Student: The target is an HPt domain-containing protein from Nitrososphaerota.

Target sequence: MSEEFLRVAKKEVSDDISAIGNLLKTCSTDSDVQKTASEIEKHIHKIKGLAPMMGQVEIGEVAALLDTLLKLVVSGRKIDGIYETLCSSFDTMDKKINGLDSDMLSLRSQILQVHKSVLQ

Starting nanobody sequence: EVQLVESGGRLVRTGGSLRLSCAASGLFLRFWQVSWFRQAPGKEREVVADISNDDGTTWHADFVKGRFTISRDNAKNTVYLQMNSLKPEDTAVYYCARKHPFRPGEYKHWGQGTQVTVSS

Co-folded model of the target and the binder:
């Protein structure tokens, strides 16, 4: 695993996290997320694949949960609380990738608890 | 559904103390900046105190500094406002809300409020 690979992977993951933040700025409700979900899911899917390869296992685990939720939203499923979940996920992942104090374990627990009926 | 529910407001005498609670469901308050507001009859809603989601840093408006204290209990998913040395001027409906992460000055999930009445 080269230093160059890790540097490029971090930038790509950071760019995808930033893109999600920019998409969320256009949203205020779960219904707004419904309209934007396909584009958000594309970024989440890339993070899910790339973050573990650069050692960001916690980001990868959260991205996997979000990808599952977003695929359901894209298919037409209405998921209560999806907007708030995406916002807290963006904030926490953004802090994590930038080396700031973050609580990825509590974030994962929130996602699992809030969306348990969908995630089983 | 996301809900914030304020409680604890009642009639108290000047100089008394009171503790307000803001309990949440559908989201973890741990991940959100939360503010207490108050609104007296015929006046605009004004911010009383804030608590950060980053490190729990608090801010209090000058008109309550030294008398009111905002705090958070993550295990109970509740934010509190401890009010000491109450004055008739503190009579108001008190609300909690969480801050919109991307829209400055915008707050969401306003509850119905809790009435605080301070008698002389």

Tutor: All structures and substitution effects here are computational predictions rather than measurements.

Student: With each chain numbered sequentially, what verdict describes the predicted effect on binding of the binder substitutions H100Y and F102G?

Tutor: Decline. Both lie in CDR3, where one introduces a phenol ring and the other removes a side chain. The model cannot place the binder reliably before or after, so no contact explains the result. The starting design remains the parent sequence.

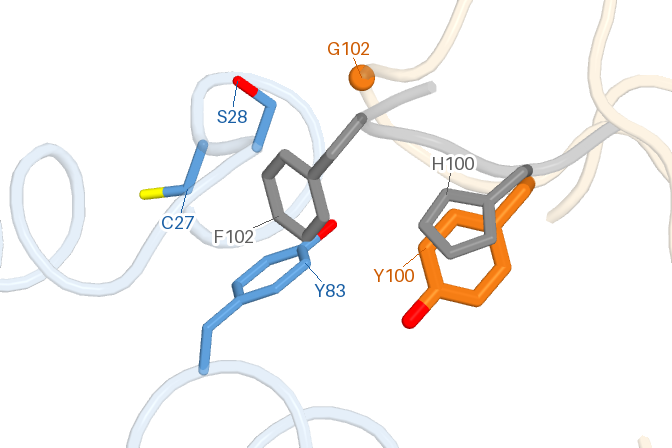
H100Y and F102G near target C27, S28 and Y83, with the old binder laid onto the new pose, old side chains in gray, new ones in orange and target residues in blue. Here and below, any dashes link polar atoms that lie close in one sampled model; the text counts only contacts that most of the models share.

Student: Is a design with F31L, D54S and P104R predicted to bind better or worse than the parent sequence?

Tutor: Better, and it now has a credible pose. In CDR1, L31 rests against target S106, L107 and Q110. In CDR2, S54 meets target D101, where the old aspartate might have been repelled. R104 in CDR3 has no stable partner. The credit cannot be divided, and all three substitutions carry forward.

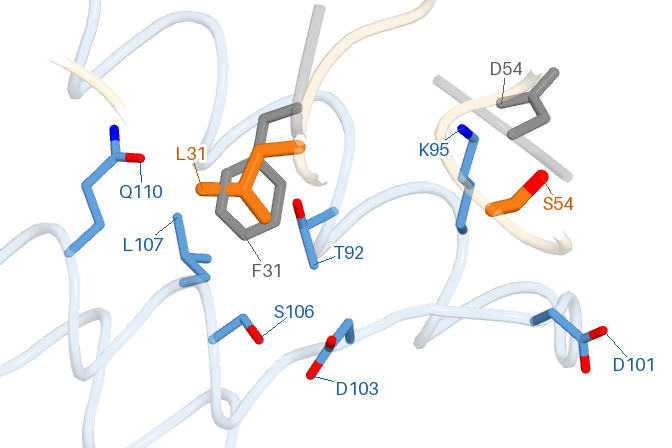
F31L and D54S beside target D101, S106, L107 and Q110.

Student: In the model, does W32F tighten or loosen the complex?

Tutor: Neither; the modelled complex is about as tight. The CDR1 tryptophan lies against target C87 and S88, while the smaller phenylalanine makes no lasting contact. Binder F28 gains target S106, and binder R103 loses its hydrogen bond to target S28. These changes may offset each other. The parent sequence keeps W32.

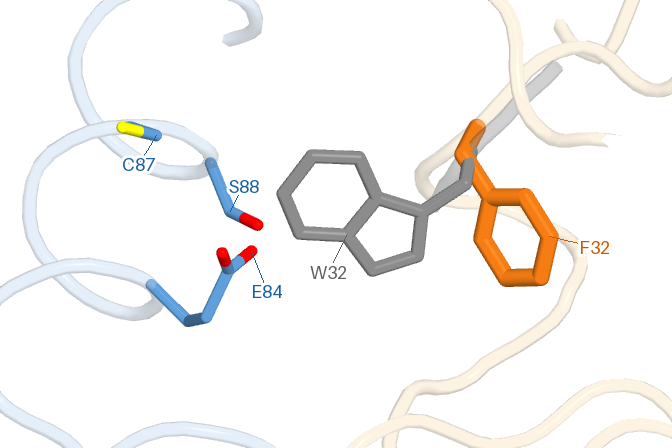
W32F beside target E84, C87 and S88.

Student: Describe the predicted binding consequence of L31I.

Tutor: Decline. Leucine touches target S106, L107 and Q110, but with isoleucine the pose becomes uncertain. The two are equal in size and similarly hydrophobic, so shape probably matters: branching next to the backbone may fit this target helix poorly. L31 stays.

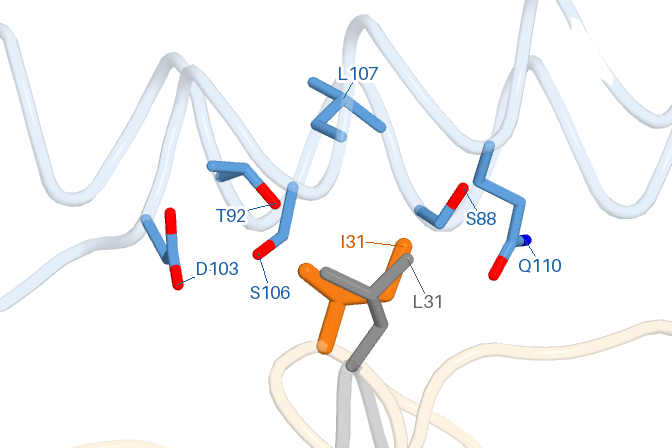
L31I beside target S106, L107 and Q110.

Student: Should we expect better or worse binding from R30L?

Tutor: Worse. This CDR1 arginine forms a salt bridge with target D103 and a hydrogen bond to target S106. Leucine can make neither, which may be why the binder no longer settles into a dependable position. R30 is kept.

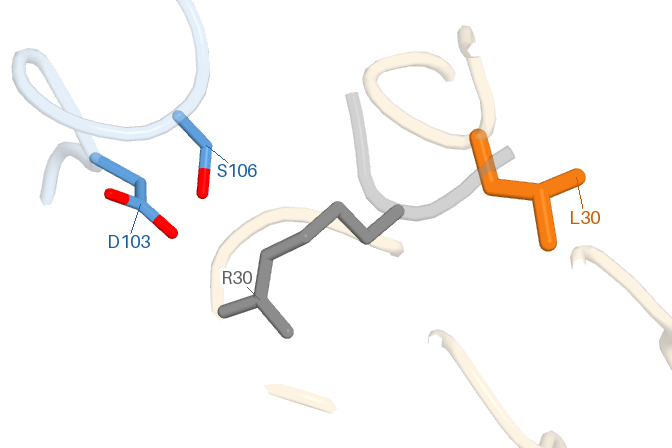
R30L laid onto the earlier design's pose, beside target D103 and S106.

Student: Do L31I and F102Y together tighten or loosen the modelled complex?

Tutor: They loosen it greatly, leaving no reliable pose. Binder F102 sits against target L24, K25, C87 and F90, a largely nonpolar patch where a tyrosine hydroxyl could be costly to bury. But L31I is already unfavorable alone, and tyrosine's own effect is not isolated. Neither is kept.

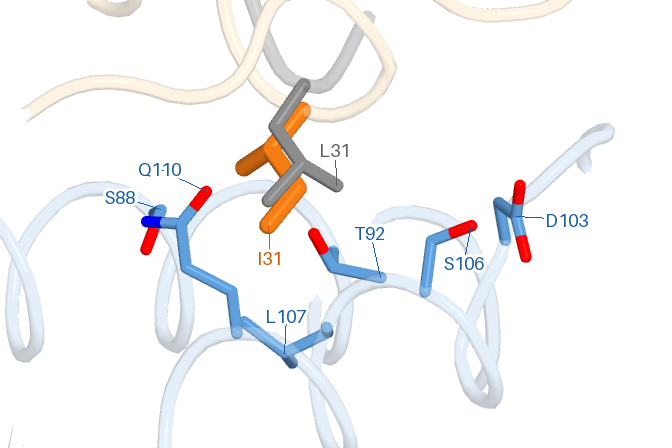
L31I laid onto the earlier design's pose, near target S88, S106, L107 and Q110.

Student: What is L27N predicted to do to binding?

Tutor: Decline. L27 in CDR1 only grazes target Q110, yet with polar asparagine the binder's placement is in doubt. So faint a contact hardly explains the result; the leucine might instead support the loop's shape. It stays.

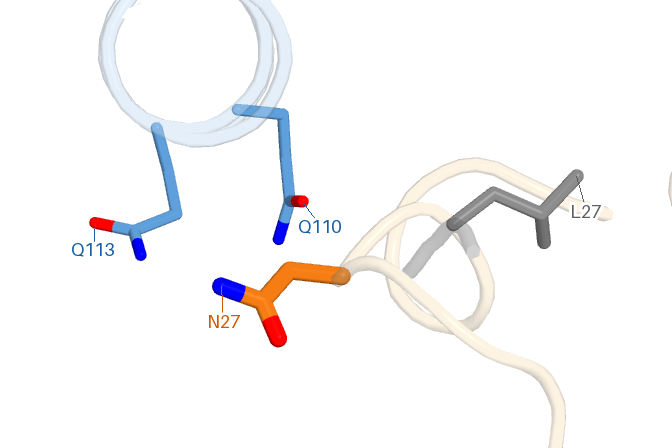
L27N near target Q110 and Q113.

Student: Tell me whether F28Y with F102L leaves predicted binding better or worse.

Tutor: Far worse. F28 in CDR1 lies along target S109, Q110 and Q113, with a backbone hydrogen bond to that Q110, while binder F102 covers the nonpolar patch. One ring gains a hydroxyl and the other gives way to a smaller aliphatic group. With no trustworthy new pose, I cannot assign blame. The parent sequence stands.

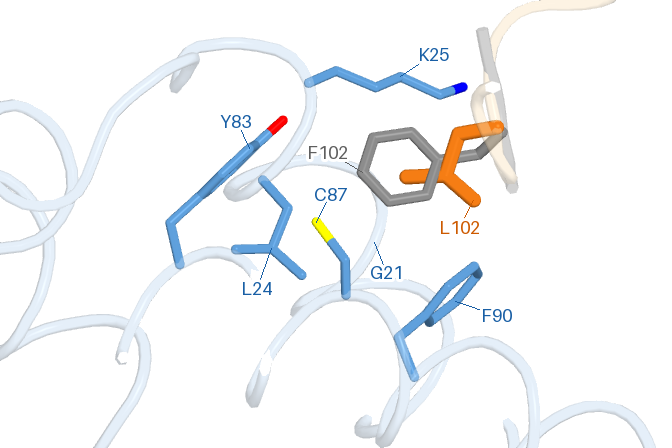
F102L laid onto the earlier design's pose, among target L24, K25, C87 and F90.

Student: Is the computed complex tighter or looser with F28L and K108R?

Tutor: Looser, and its arrangement is uncertain. F28L removes the ring lying against the target helix around Q110. K108R puts a bulkier charged group where the CDR3 lysine donates a hydrogen bond to the backbone of target S28. Either substitution could be responsible, and both are dropped.

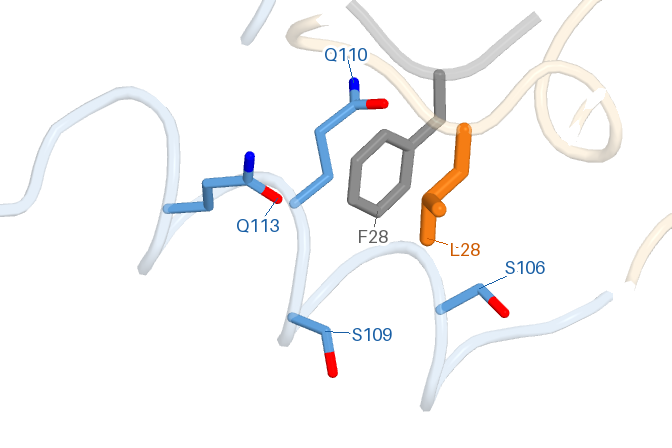
F28L beside target S106, S109, Q110 and Q113.

Student: Sum up the predicted binding consequence of L29F with Q33D.

Tutor: Improvement, and a large one. In CDR1, Q33 has no regular partner, whereas D33 forms a salt bridge with target K95, despite also approaching the like-charged target D91. Binder position 29 makes no consistent contact as either residue.

The pose shifts too. Binder L27 reaches target V114, and binder F28 gains target E84 and T85 while giving up target S109, Q113 and the backbone hydrogen bond to Q110. The salt bridge is a tempting explanation, but F29 might reshape the loop, so neither takes sole credit. Both enter the parent sequence.

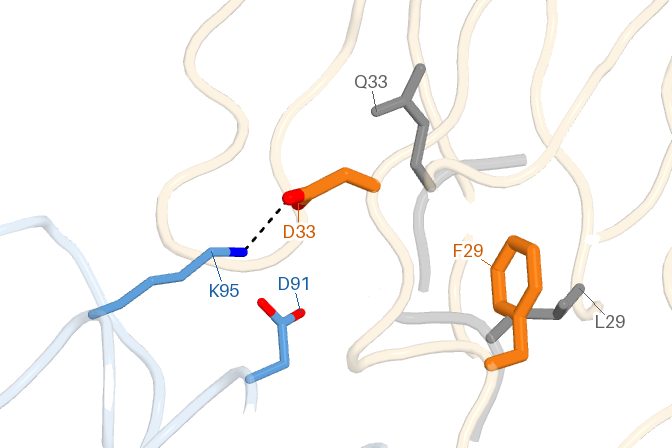
Q33D and L29F, shown with target D91 and K95.

Student: With R98T and R103G, is the design expected to bind the target better or worse than the parent sequence?

Tutor: Much worse. In CDR3, R98 forms a salt bridge with target E84, and R103 leans on target K25 and hydrogen-bonds to its backbone. Threonine is short and uncharged, and glycine has no side chain, so either loss could explain why the model finds no convincing pose. Both arginines remain.

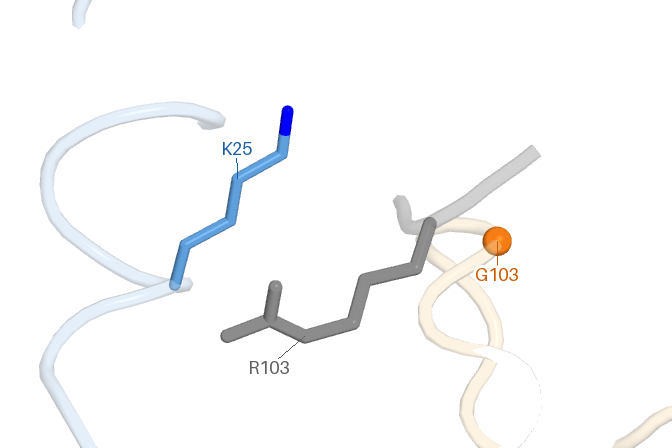
R103G beside target K25.

Student: In the model, does F28I tighten or loosen the complex?

Tutor: It loosens it sharply. In the shifted pose, binder F28 nestles among target E84, T85, S88, Q110, I111 and V114, spanning two helical stretches. With isoleucine, the placement is unresolved. This single substitution suggests that a broad, flat ring fills the space as a smaller, branched side chain cannot. F28 stays.

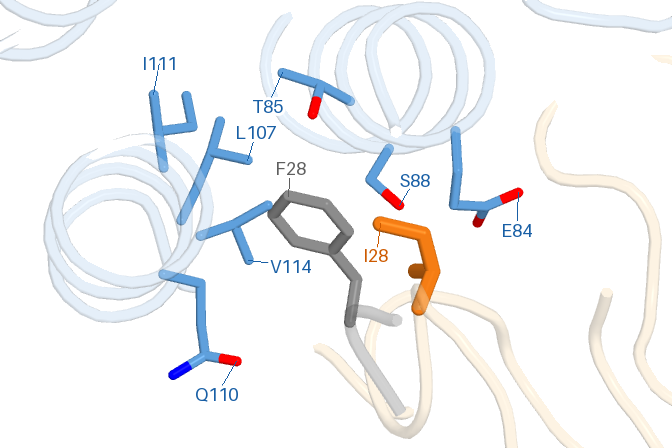
F28I laid onto the earlier design's pose, among target E84, T85, S88, Q110, I111 and V114.

Student: Briefly, what is the predicted effect of F28I combined with F102L?

Tutor: A steep decline. Of the ring's former partners, binder I28 retains only target V114, and binder S54 loses touch with target D101 and S102. Binder L102 still meets target L24, K25, C87 and F90. Given its effect alone, F28I is the likelier cause. The parent sequence is unchanged.

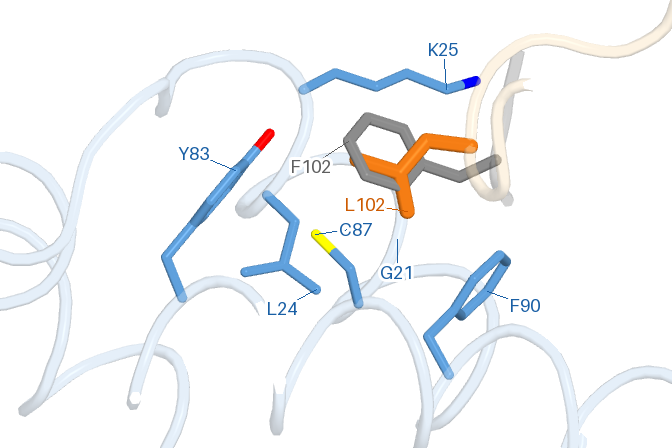
F102L among target L24, K25, C87 and F90.

Student: Does F102L alone leave predicted binding better or worse than in the parent sequence?

Tutor: Better. Leucine touches the same target residues as phenylalanine, L24, K25, C87 and F90, and may fit them more comfortably. Nearby, binder R104 gains a salt bridge with target D94, although binder R103 loses its hydrogen bond to the backbone of target K25 and sits near that lysine's positive charge. F102L carries forward, showing how a harmful partner can mask a helpful substitution.

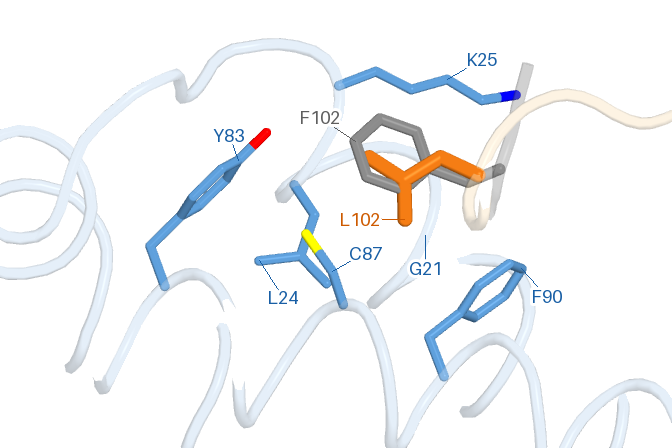
F102L with target G21, L24, K25, Y83, C87 and F90.

Student: Does L31F tighten or loosen the computed complex?

Tutor: It loosens it considerably. Leucine contacts target S106 and L107, and phenylalanine adds target S88 and Q110. Yet the salt bridge from binder R104 to target D94 disappears, as does the like-charge approach of binder R103 to target K25. Perhaps the larger ring nudges the binder out of position; touching more residues need not mean fitting better. L31 is retained.

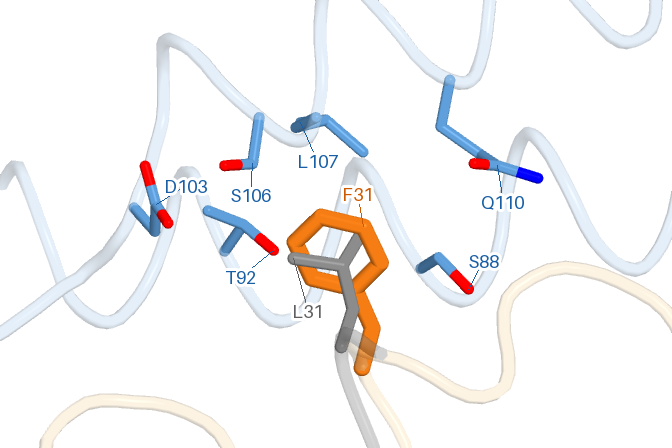
L31F beside target S88, S106, L107 and Q110.

Student: Give me a short verdict on predicted binding with F28Y, P101I and L102Y.

Tutor: A large decline. Binder Y28 keeps the ring's neighbors and adds a hydrogen bond to target T85. In CDR3, I101 adds target F90 to proline's contacts with target C87 and D91, while Y102 loses target C87.

Binder R104 also loses its salt bridge to target D94, and binder K108 its hydrogen bond to target Y83, though binder D33 moves clear of target D91. Replacing a rigid proline and enlarging its neighbor may distort CDR3, but the effects cannot be separated. None is kept.

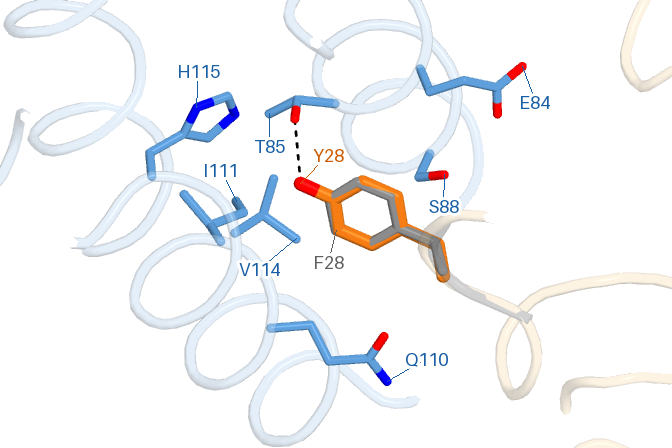
F28Y among target E84, T85, S88, Q110, I111 and V114.

Student: Is binding predicted to be better or worse with F28P, R30G and N53S?

Tutor: Far worse, with no dependable pose. The binder gives up the F28 ring between the target helices and the R30 side chain, which now rests on target Q110. Proline and glycine could also alter the CDR1 backbone. N53 in CDR2 has no persistent contact to lose, though it cannot be ruled out. The parent sequence holds.

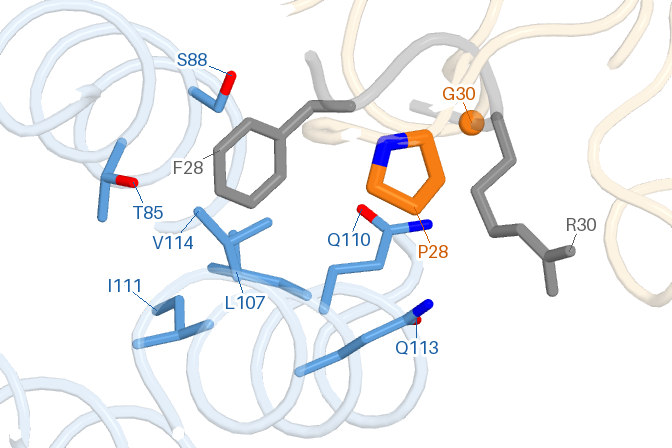
F28P and R30G near target T85, S88, Q110, I111 and V114.

Student: In the model, do R30W and W32Q tighten or loosen the complex?

Tutor: They loosen it markedly. Binder R30 lies against target Q110, and binder W32 just brushes target E84; afterward, the pose is too uncertain to read. Those modest contacts explain little, though moving a bulky ring within CDR1 might disturb its shape. Neither substitution is adopted.

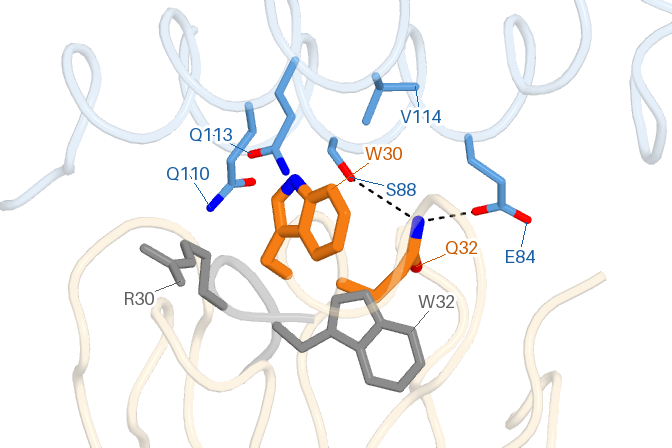
R30W and W32Q near target E84, S88 and Q110.

Student: What verdict describes the predicted binding consequence of F28P, D55G and T57S?

Tutor: Decline. Of the ring's partners, binder P28 keeps only target E84. Binder L27 loses that same glutamate, and binder K108 loses its hydrogen bond to target Y83.

In CDR2, G55 removes a negative charge near target D101, S57 skims that residue as threonine does, and binder S52 and S54 gain hydrogen bonds to it. Those changes look favorable, but losing the ring plausibly outweighs them. The design is set aside.

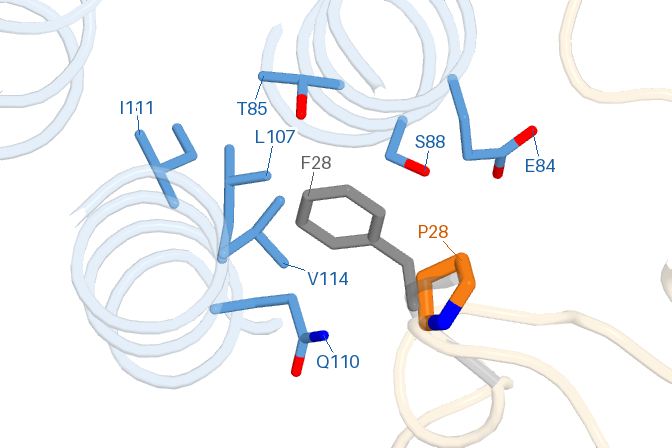
F28P among target E84, T85, S88, Q110, I111 and V114.

Student: Which design comes out best overall?

Tutor: The one carrying L29F, F31L, Q33D, D54S, F102L and P104R. It is predicted to bind far better than the start, and its interface is modelled with confidence.

Final sequence: EVQLVESGGRLVRTGGSLRLSCAASGLFFRLWDVSWFRQAPGKEREVVADISNSDGTTWHADFVKGRFTISRDNAKNTVYLQMNSLKPEDTAVYYCARKHPLRRGEYKHWGQGTQVTVSS

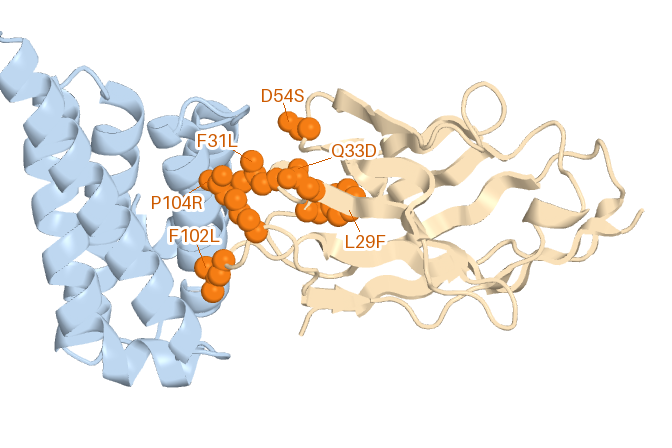
The whole final complex, with the target in pale blue, the binder in pale orange and side chains that differ from the start as orange spheres.

Student: What does this target want from a binder?

Tutor: The predictions favor hydrophobic side chains of particular shapes: phenylalanine at binder position 28, between the target helices bearing T85 and I111; leucine at 31, against target S106 and L107; and leucine at 102, on the patch around target L24, C87 and F90. Single substitutions support each choice. Binder L27, R30 and P101 add neighboring contacts.

Around these, the models favor complementary polar groups, though that evidence comes from contacts and combined substitutions. Binder D33, R98 and R104 pair with target K95, E84 and D94 respectively, while binder S54 and K108 hydrogen-bond to target D103 and Y83.

In the binder, the predictions argue against isoleucine at 28, isoleucine or phenylalanine at 31 and, at least in the earlier pose, asparagine at 27 or leucine at 30. Tyrosine at 28 or 102, proline or leucine at 28, and removing R98 and R103 also fare poorly, but appear only in combinations, so their individual costs remain uncertain.